# Mutating a nanobody against a PTS EIIA type-2 domain-containing protein

The target was a PTS EIIA type-2 domain-containing protein, or possibly one domain of it: MLGTWLSDATITLQESVETWQQALEICGKPLLDAGVITPEYITAIVQQHQKLGPYYVLAPGLAMPHARPEEGAKGLGLSLLKLQRGVSFGADEFDPVDIIIMLAAPDKHSHIEMISALAELFSSDVDMEKLHQAKNLEDIKKIIDRF

The binder began as this nanobody: QVQLQESGGGLVQAGGSLRLSCAASGRISRFFGIGWYRQAPGKEREFVATITPGGITDYADSVKGRFTISRDNAKNTVYLQMNSLKPEDTAVYYCAALIILRYGSPSDVERVDAYWGQGTQVTVSS

Predicted structure:
């Protein structure tokens, strides 16, 4: 269930950001504050993006930032940032991105349930469209609570 | 809710070719990669090939240069073209819808399966 990892503390809404780096910093802060990741984890995502391009932009408007567990993931968690105006991640036809879901897992085995719950959400065009149109926390929580 | 249907399996002589199809119901092509896996009798299921929604492909070393994965987004269908088939390619072939995590190198890719097809038998005779 997505509500296990996405709650008031790990869902952020914002009007816009100037850069994709700022989006990652804002999206990562709830996980930093909870001790789920270290600052190194966000740095690793930025460095890999600069080297390889936006490898974590999965679909139009949707990014799922992640790095290797040994690069600073201390626990299992998700953080969602919803932007009212999306930002370019350099992802061509997938830009702009307005839904950013940072994933952290301390190893590649413990995240299976969490990723399965994300897969259920991503398979619903109706719920994803509602998420793109969400204007406040309650809109997002109603969607999350269905998964 | 999401269903995957494989087709195109059959019996073929070594050196021959076969094309598998994976048709998806629902709207899974937007966010999922599609992968092919195979399982020979008495062996574990093994990765064959994947394609992302954006068209990025990956292959197992054992099939590189012989197999080609492609997708037709208008038909919501993924194909696996299998050339130069060997008896070792004999297996049940499954398609799967996957979340694909990339970790910064071509070999550091994690695939998390979400939905599986029923499978189609491929038999390569010598």
């Amino acid at each position: 269930m997505l509500g296990t990892w996405l709650s008031d503390a790990t869902i952020t809404l914002q009007e816009s950001v100037e850069t994709w780096q700022q989006a990652l910093e804002i999206c990562g802060k709830p996980l930093l504050d909870a001790g789920v990741i270290t600052p190194e984890y966000i740095t690793a995502i930025v460095q890999q993006h600069q080297k390889l391009g936006p490898y974590y932009v999965l679909a139009p408007g949707l990014a799922m930032p992640h790095a290797r567990p040994e690069e600073g993931a201390k626990g299992l968690g998700l953080s969602l940032l919803k932007l009212q105006r999306g930002v370019s991640f350099g992802a061509d036809e997938f830009d702009p991105v307005d839904i950013i879901i940072m994933l952290a897992a301390p190893d590649k085995h413990s995240h299976i349930e969490m990723i399965s719950a994300l897969a259920e959400l991503f398979s619903s065009d109706v719920d994803m469209e509602k998420l793109h149109q969400a204007k406040n926390l309650e809109d997002i929580k109603k969607i999350i609570d269905r998964f | 809710q999401v269903q995957l249907q494989e087709s195109g399996g059959g019996l073929v002589q070594a050196g021959g070719s076969l094309r598998l199809s994976c048709a998806a119901s629902g709207r899974i092509s937007r966010f999922f990669g599609i992968g092919w896996y195979r399982q020979a009798p008495g062996k574990e299921r093994e990765f064959v090939a994947t394609i992302t929604p954006g068209g990025i492909t990956d292959y197992a070393d054992s099939v590189k240069g012989r197999f080609t994965i492609s997708r037709d987004n208008a038909k919501n269908t993924v194909y696996l073209q299998m050339n130069s088939l060997k008896p070792e390619d004999t297996a049940v072939y499954y398609c799967a819808a996957l979340i694909i995590l990339r970790y910064g190198s071509p070999s550091d890719v994690e695939r998390v399966d979400a939905y599986w097809g029923q499978g189609t038998q491929v038999t390569v005779s010598s």

Residues are numbered sequentially along each chain, not by an antibody scheme. The structures were computed rather than measured, so every effect on binding should be read as a prediction.

The nanobody's CDR1 loop lay against a largely nonpolar patch formed by target Ala59, Leu62, Phe122 and Met128, with Asp125 nearby. CDR3 ran from the target helix bearing His111, Ile115 and Ala119 to a more basic region around His66, Arg68 and Lys108. Each round mutated the current lead, initially the starting design.

## CDR3 and the basic region

Round 1 put phenylalanine in place of Gly54, aspartate in place of Tyr103 and serine in place of Gly104. The glycines had only grazed the target, whereas Tyr103 lay against target His66, Ala67, Arg68 and Lys108 and made a backbone hydrogen bond to Arg68. The combination was predicted to diminish binding greatly and was dropped. No reliable pose emerged. Losing the aromatic ring was a plausible cause, but the three effects could not be separated.

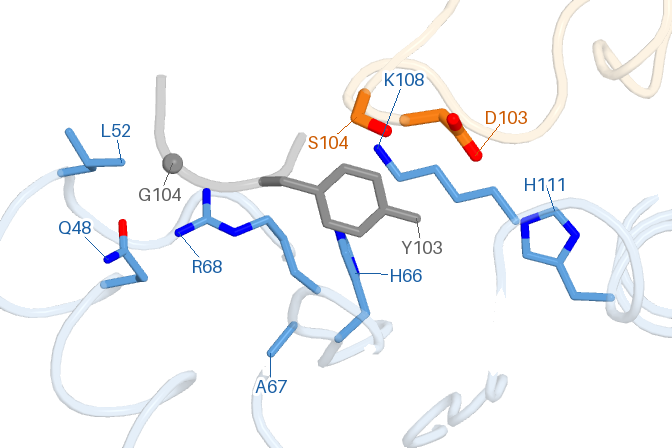
Aspartate in place of Tyr103 and serine in place of Gly104 are overlaid on the earlier pose, with old side chains gray, new ones orange and target residues, including His66, Arg68 and Lys108, blue. In every panel, a dashed line is a polar contact in that particular model; the description keeps to bonds found in a majority of the models.

Round 2 tried phenylalanine in place of Glu110, which touched target Lys108 and hydrogen-bonded to His111. This was expected to hurt binding, and glutamate stayed. The variant could not be placed with confidence, but a nonpolar ring presumably suited these polar neighbors less well than a carboxylate.

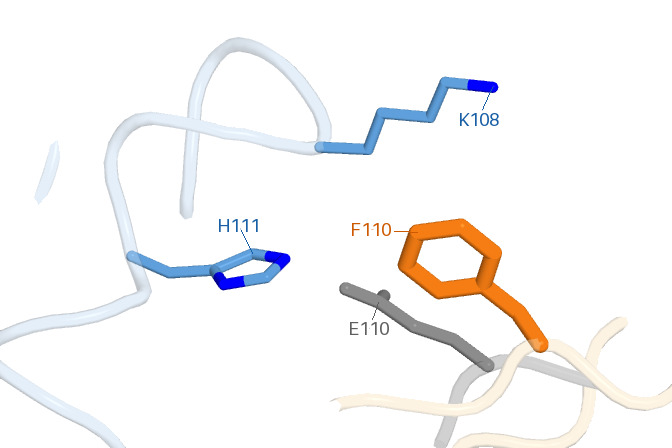
Phenylalanine in place of Glu110 is shown with target Lys108 and His111.

## CDR1 and the nonpolar patch

Round 3 introduced arginine in place of Phe31, which rested on target Ala59, Leu62, Phe122 and Met128. The mutation was predicted to boost binding greatly, and the variant became the current lead. Arg31 kept those contacts while adding a hydrogen bond to the Phe122 backbone and a salt bridge to target Asp125. Binder Phe32 also gained contact with target Phe122, and binder Pro53 with target Leu58. Arginine's hydrocarbon stem probably stood in for the ring while its charged tip reached polar partners.

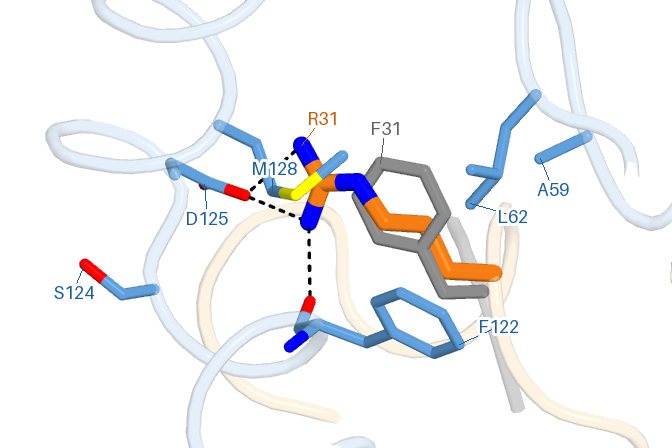
Arginine in place of Phe31 is shown among target Ala59, Leu62, Phe122, Asp125 and Met128.

Round 4 put leucine in place of Arg30, which skimmed target Leu58, Ala59 and Pro60. Predicted binding was essentially unchanged, and the lead stood. Leucine made equally faint contact, suggesting that neither side chain contributed much here.

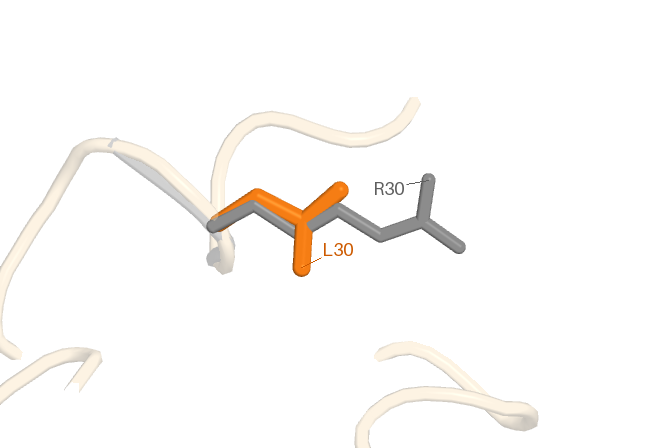
Leucine in place of Arg30 has no target residue near enough to be drawn.

## CDR3 beside target His66

Round 5 combined tryptophan in place of Leu101, glycine in place of Ser105 and lysine in place of Glu110. Leu101 had leaned on target His66, Ser105 had brushed Arg68, and Glu110 had engaged Lys108 and His111. The set was predicted to impair binding and was discarded. The pose shifted: Trp101 scarcely reached His66, Lys110 found no stable partner, and binder Phe32 and Tyr103 lost contacts, although binder Ile56 now met target Gly53, Pro54 and Tyr55. Either the bulky indole or a positive charge beside target Lys108 could have been responsible.

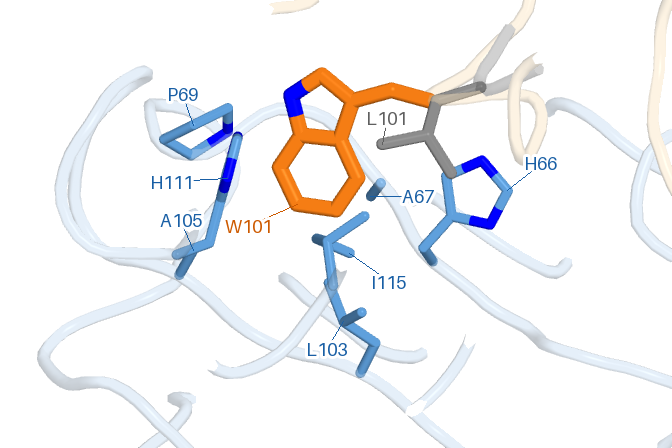
Tryptophan in place of Leu101 is shown near target His66, His111 and Ile115.

## Around the rim

Round 6 tested phenylalanine in place of Pro53, a CDR2 residue touching target Leu58 and Phe94. It was predicted to be tolerated, without benefit, and was not kept. The ring retained Phe94 and exchanged Leu58 for target Pro60, apparently an even trade of nonpolar contacts.

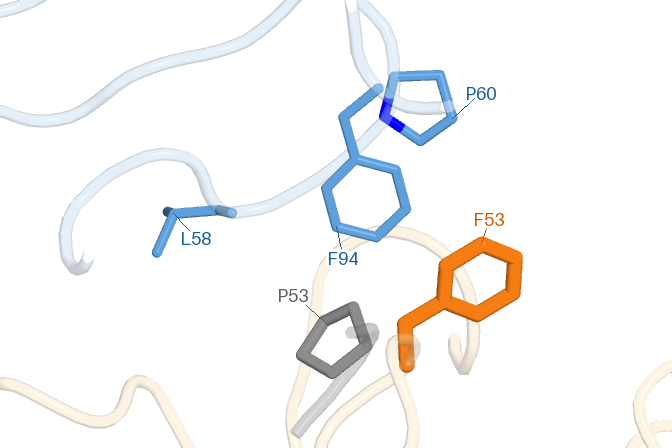
Phenylalanine in place of Pro53 is shown with target Leu58, Pro60 and Phe94.

Round 7 put alanine in place of Gly26, a CDR1 residue in marginal contact with target Asp125. This was expected neither to help nor to hurt, so glycine remained. Ala26 made no lasting contact, and binder Arg27 moved from target Asp125 to Ser123, perhaps an equivalent resting place.

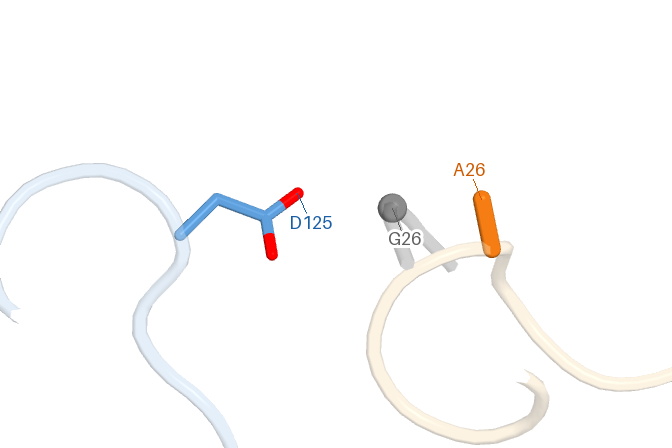
Alanine in place of Gly26 is shown with target Asp125.

Round 8 brought methionine in place of Ile34, serine in place of Ile56 and histidine in place of Ala114. Neither isoleucine had steadily touched the target, and Ala114 had just reached target Ala119. The trio was predicted to be tolerated but did not displace the lead. Met34 and Ser56 stayed out of contact. His114 settled against target Ala119 and Glu120 while binder Tyr115 lost its hold on target Ser123, so gain and loss may have canceled.

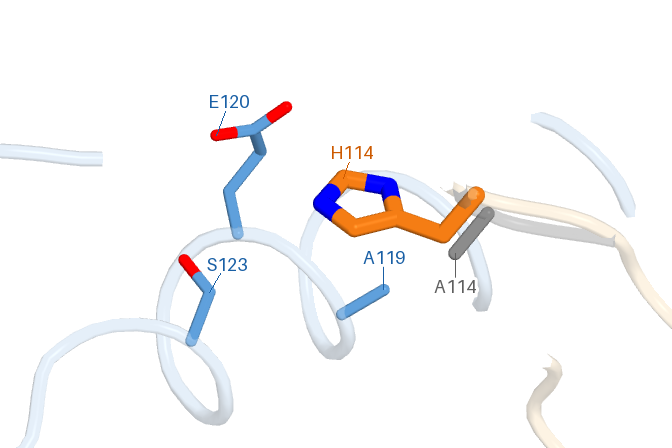
Histidine in place of Ala114 is shown beside target Ala119, Glu120 and Ser123.

Round 9 tried tyrosine in place of Arg30, at the fringe of target Leu58, Ala59 and Pro60. Binding was predicted to stay about level, and the lead was retained. Like leucine, the ring only skimmed that loop, probably too lightly to matter.

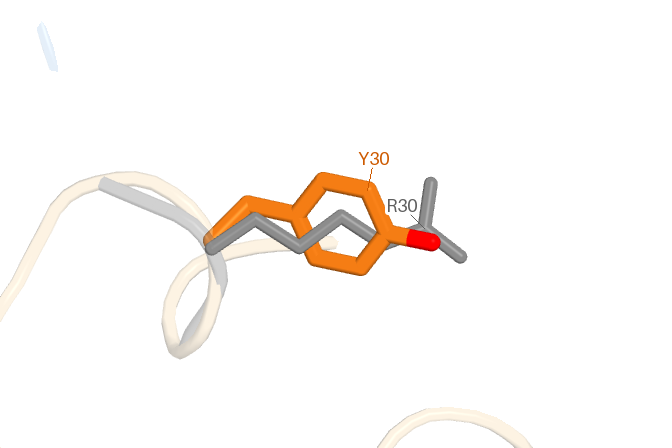
Tyrosine in place of Arg30 appears with no target residue in drawing range.

## CDR3 along the target helix

Round 10 joined leucine in place of Ile99, serine in place of Gly104 and glutamine in place of Glu110. Ile99 had sat on target Ile115, Ala119 and Phe122, Gly104 had grazed Gln48, Leu52 and Arg68, and Glu110 had met Lys108 and His111. Together the mutations were predicted to be damaging, and none was kept.

Leu99 and Gln110 preserved the earlier contacts, and Gln110 added a hydrogen bond to the target's Lys108 backbone. Ser104 touched target Gln48 and hydrogen-bonded to Arg68, and binder Arg102 reached target Tyr55. These added contacts did not explain the result, though the lost negative charge may have mattered.

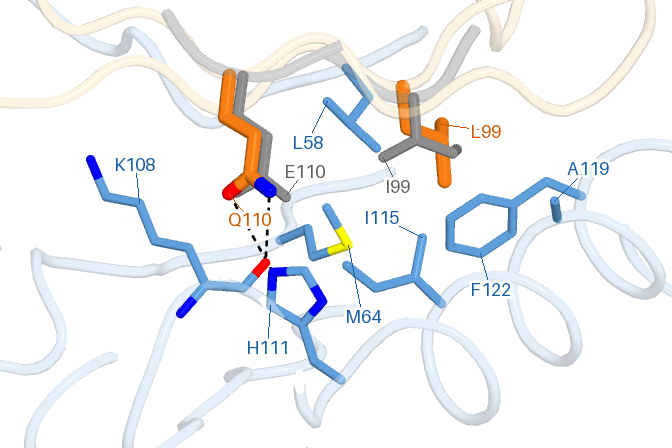
Leucine in place of Ile99 and glutamine in place of Glu110 are shown with target Lys108, His111, Ile115, Ala119 and Phe122.

## CDR2 and the flanks of CDR3

Round 11 put glycine in place of Pro53, removing the ring that touched target Leu58 and Phe94. The predicted effect was negligible, and proline stayed. Glycine hardly reached either residue, and contacts lapsed between binder Arg27 and target Asp125 and between binder Tyr103 and target Lys108. These interactions seemed to carry little weight.

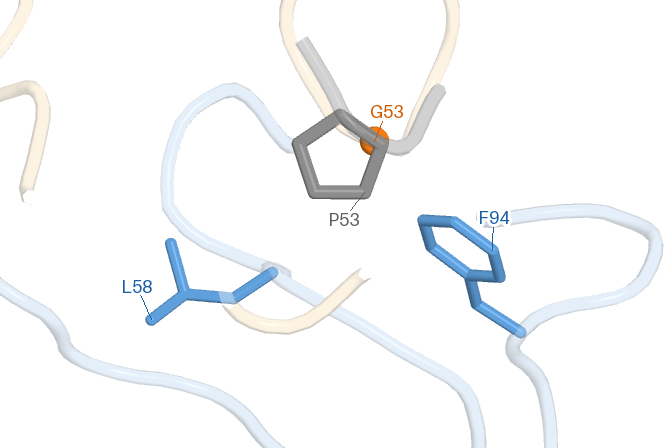
Glycine in place of Pro53 is shown with target Leu58 and Phe94.

Round 12 combined phenylalanine in place of Pro53, serine in place of Gly104 and valine in place of Tyr115. Pro53 had touched target Leu58 and Phe94, Gly104 had made only glancing contacts, and Tyr115 had lain against target Ser123 with a hydrogen bond. The variant was set aside because the changes were expected to hurt binding. Phe53 met target Pro60 and Phe94, Ser104 hydrogen-bonded to Arg68, and Val115 had no steady partner. Since Phe53 alone had been neutral, suspicion fell on the lost tyrosine or the lost flexibility of glycine.

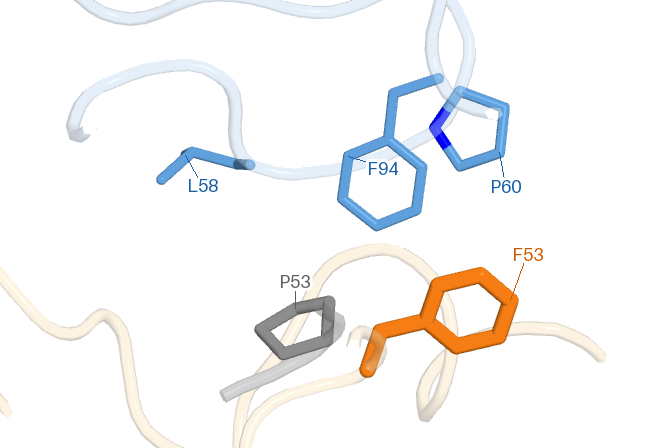
Phenylalanine in place of Pro53 appears beside target Leu58, Pro60 and Phe94.

## CDR1 between target Pro60 and Asp125

Round 13 introduced leucine in place of Ser29, leucine in place of Arg30 and alanine in place of Gly33. Of the three, only Arg30 had even brushed the target, at Leu58, Ala59 and Pro60. The combination was predicted to improve binding and became the current lead, with Arg31 carried along. Leu30 now rested on target Pro60, Leu29 and Ala33 made no steady contact, and binder Pro53 left target Leu58. Because Leu30 alone had been neutral, its neighbors may have reshaped or steadied the loop, but no single mutation could be credited.

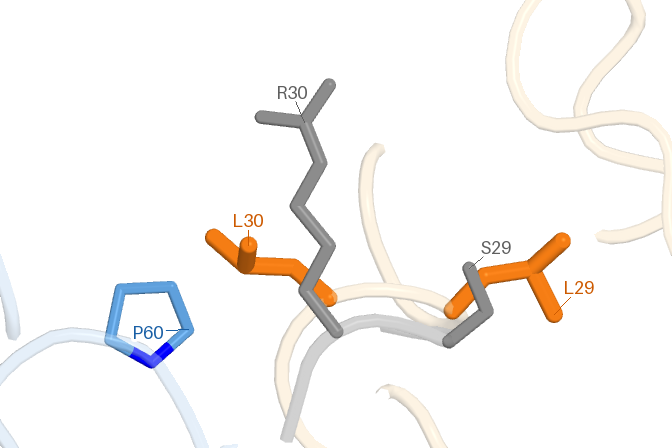
Leucines in place of Ser29 and Arg30 are shown with target Pro60.

Round 14 tested glutamine in place of Arg27, phenylalanine in place of Leu30 and serine in place of Leu101. Arg27 had touched target Asp125 and made a backbone hydrogen bond to it, Leu30 had met Pro60, and Leu101 had contacted His66 and Ile115. The set was predicted to impair binding severely and was rejected. With no dependable pose, the cause remained uncertain, although loss of the nonpolar side chain at binder position 101 was one candidate.

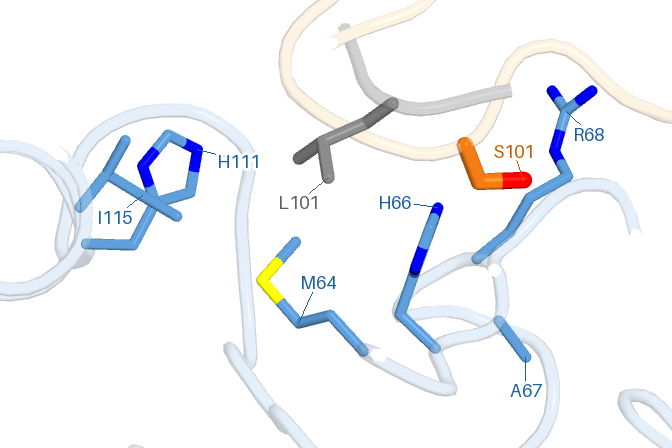
Serine in place of Leu101 is shown near target Met64, His66 and Ile115.

Round 15 put asparagine in place of Arg31, which spanned the nonpolar patch and bonded to target Phe122 and Asp125. This was predicted to be highly damaging, so arginine remained. Asn31 kept the Phe122 contact and backbone hydrogen bond but lost the salt bridge and the rest of the patch, and binder Leu30 left target Pro60. The hydrogen bond alone appeared insufficient without arginine's length and charge.

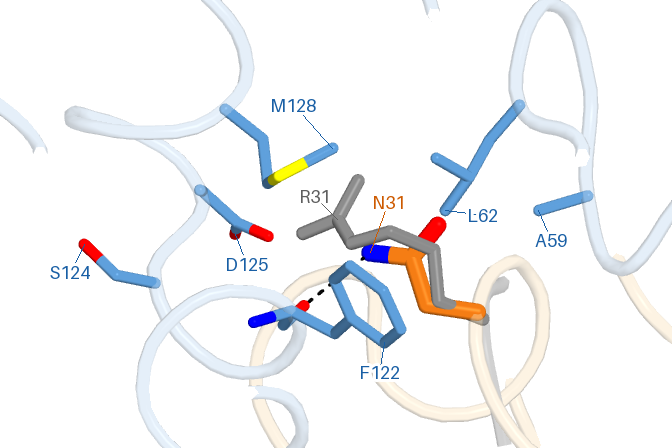
Asparagine in place of Arg31 is shown among target Ala59, Leu62, Phe122, Asp125 and Met128.

## CDR3 against the His66 to Arg68 loop

Round 16 tried tyrosine in place of Leu101, which lay against target His66 and Ile115. The mutation was predicted to diminish binding sharply and was dropped. Tyr101 kept both contacts and added target Met64, Leu103 and His111, but binder Tyr103 lost its backbone hydrogen bond to target Arg68. The larger ring probably displaced the neighboring backbone, as tryptophan may have done in round 5.

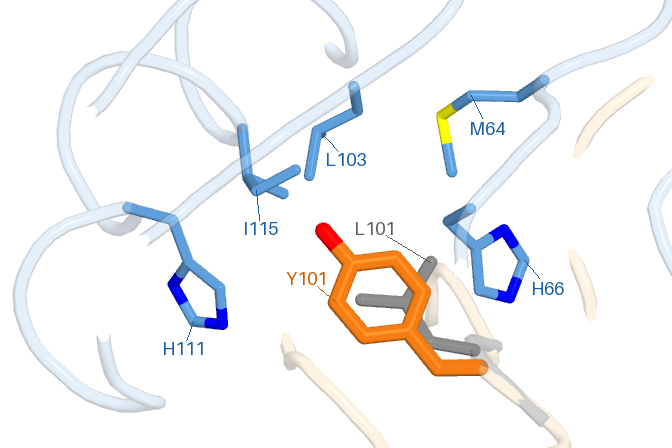
Tyrosine in place of Leu101 is shown with target Met64, His66, Leu103, His111 and Ile115.

Round 17 put leucine in place of Tyr103, which covered target His66, Ala67, Arg68 and Lys108. This was expected to hurt binding, and tyrosine was retained. Leucine only grazed the last three, and the backbone hydrogen bond to Arg68 disappeared. The broad ring likely helped seat this stretch of CDR3.

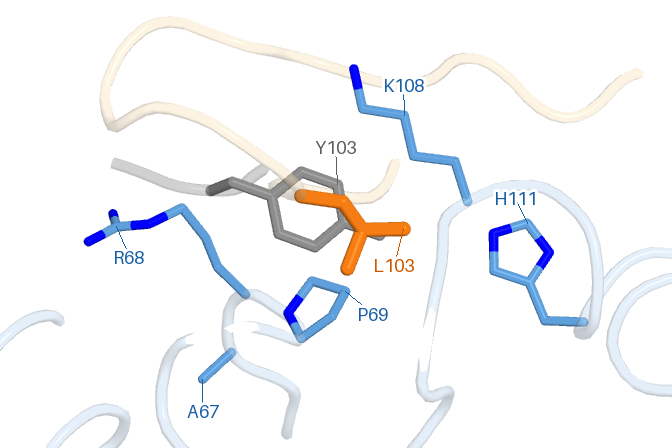
Leucine in place of Tyr103 is shown near target Ala67, Arg68 and Lys108, with the old binder overlaid on the new pose.

## The whole interface

The best design was the lead from round 13, predicted to bind far better than the start. It carried leucines in place of Ser29 and Arg30, arginine in place of Phe31 and alanine in place of Gly33.

Its sequence was: QVQLQESGGGLVQAGGSLRLSCAASGRILLRFAIGWYRQAPGKEREFVATITPGGITDYADSVKGRFTISRDNAKNTVYLQMNSLKPEDTAVYYCAALIILRYGSPSDVERVDAYWGQGTQVTVSS

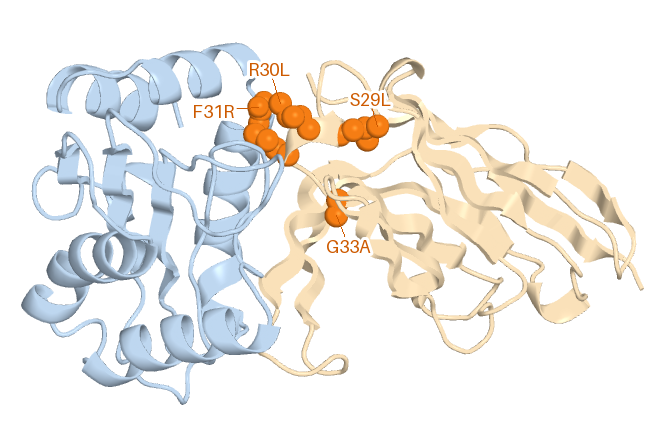
The final complex is shown with the target pale blue, the binder pale orange and side chains that differ from the start as orange spheres.

In CDR1, the predictions favored arginine at binder position 31, long enough to cover the nonpolar patch and pair with target Asp125. They also favored Leu29, Leu30 and Ala33 as a group. In CDR3, they preferred a medium-sized nonpolar residue at 101, an aromatic ring at 103 and glutamate at 110. Binder Phe32, Ile99 and Val112 covered the target helix, and binder Asp108 formed salt bridges with target Arg68 and Lys108, though none of these was tested alone.

Single mutations at binder positions 26, 30 and 53 made little predicted difference. The choices to avoid were a short neutral residue at 31, a large ring at 101 or 110, and removal of the ring at 103. Serine at 104 appeared only in unfavorable combinations, so it remained suspect but unproven. Extra contacts did not by themselves improve predicted binding.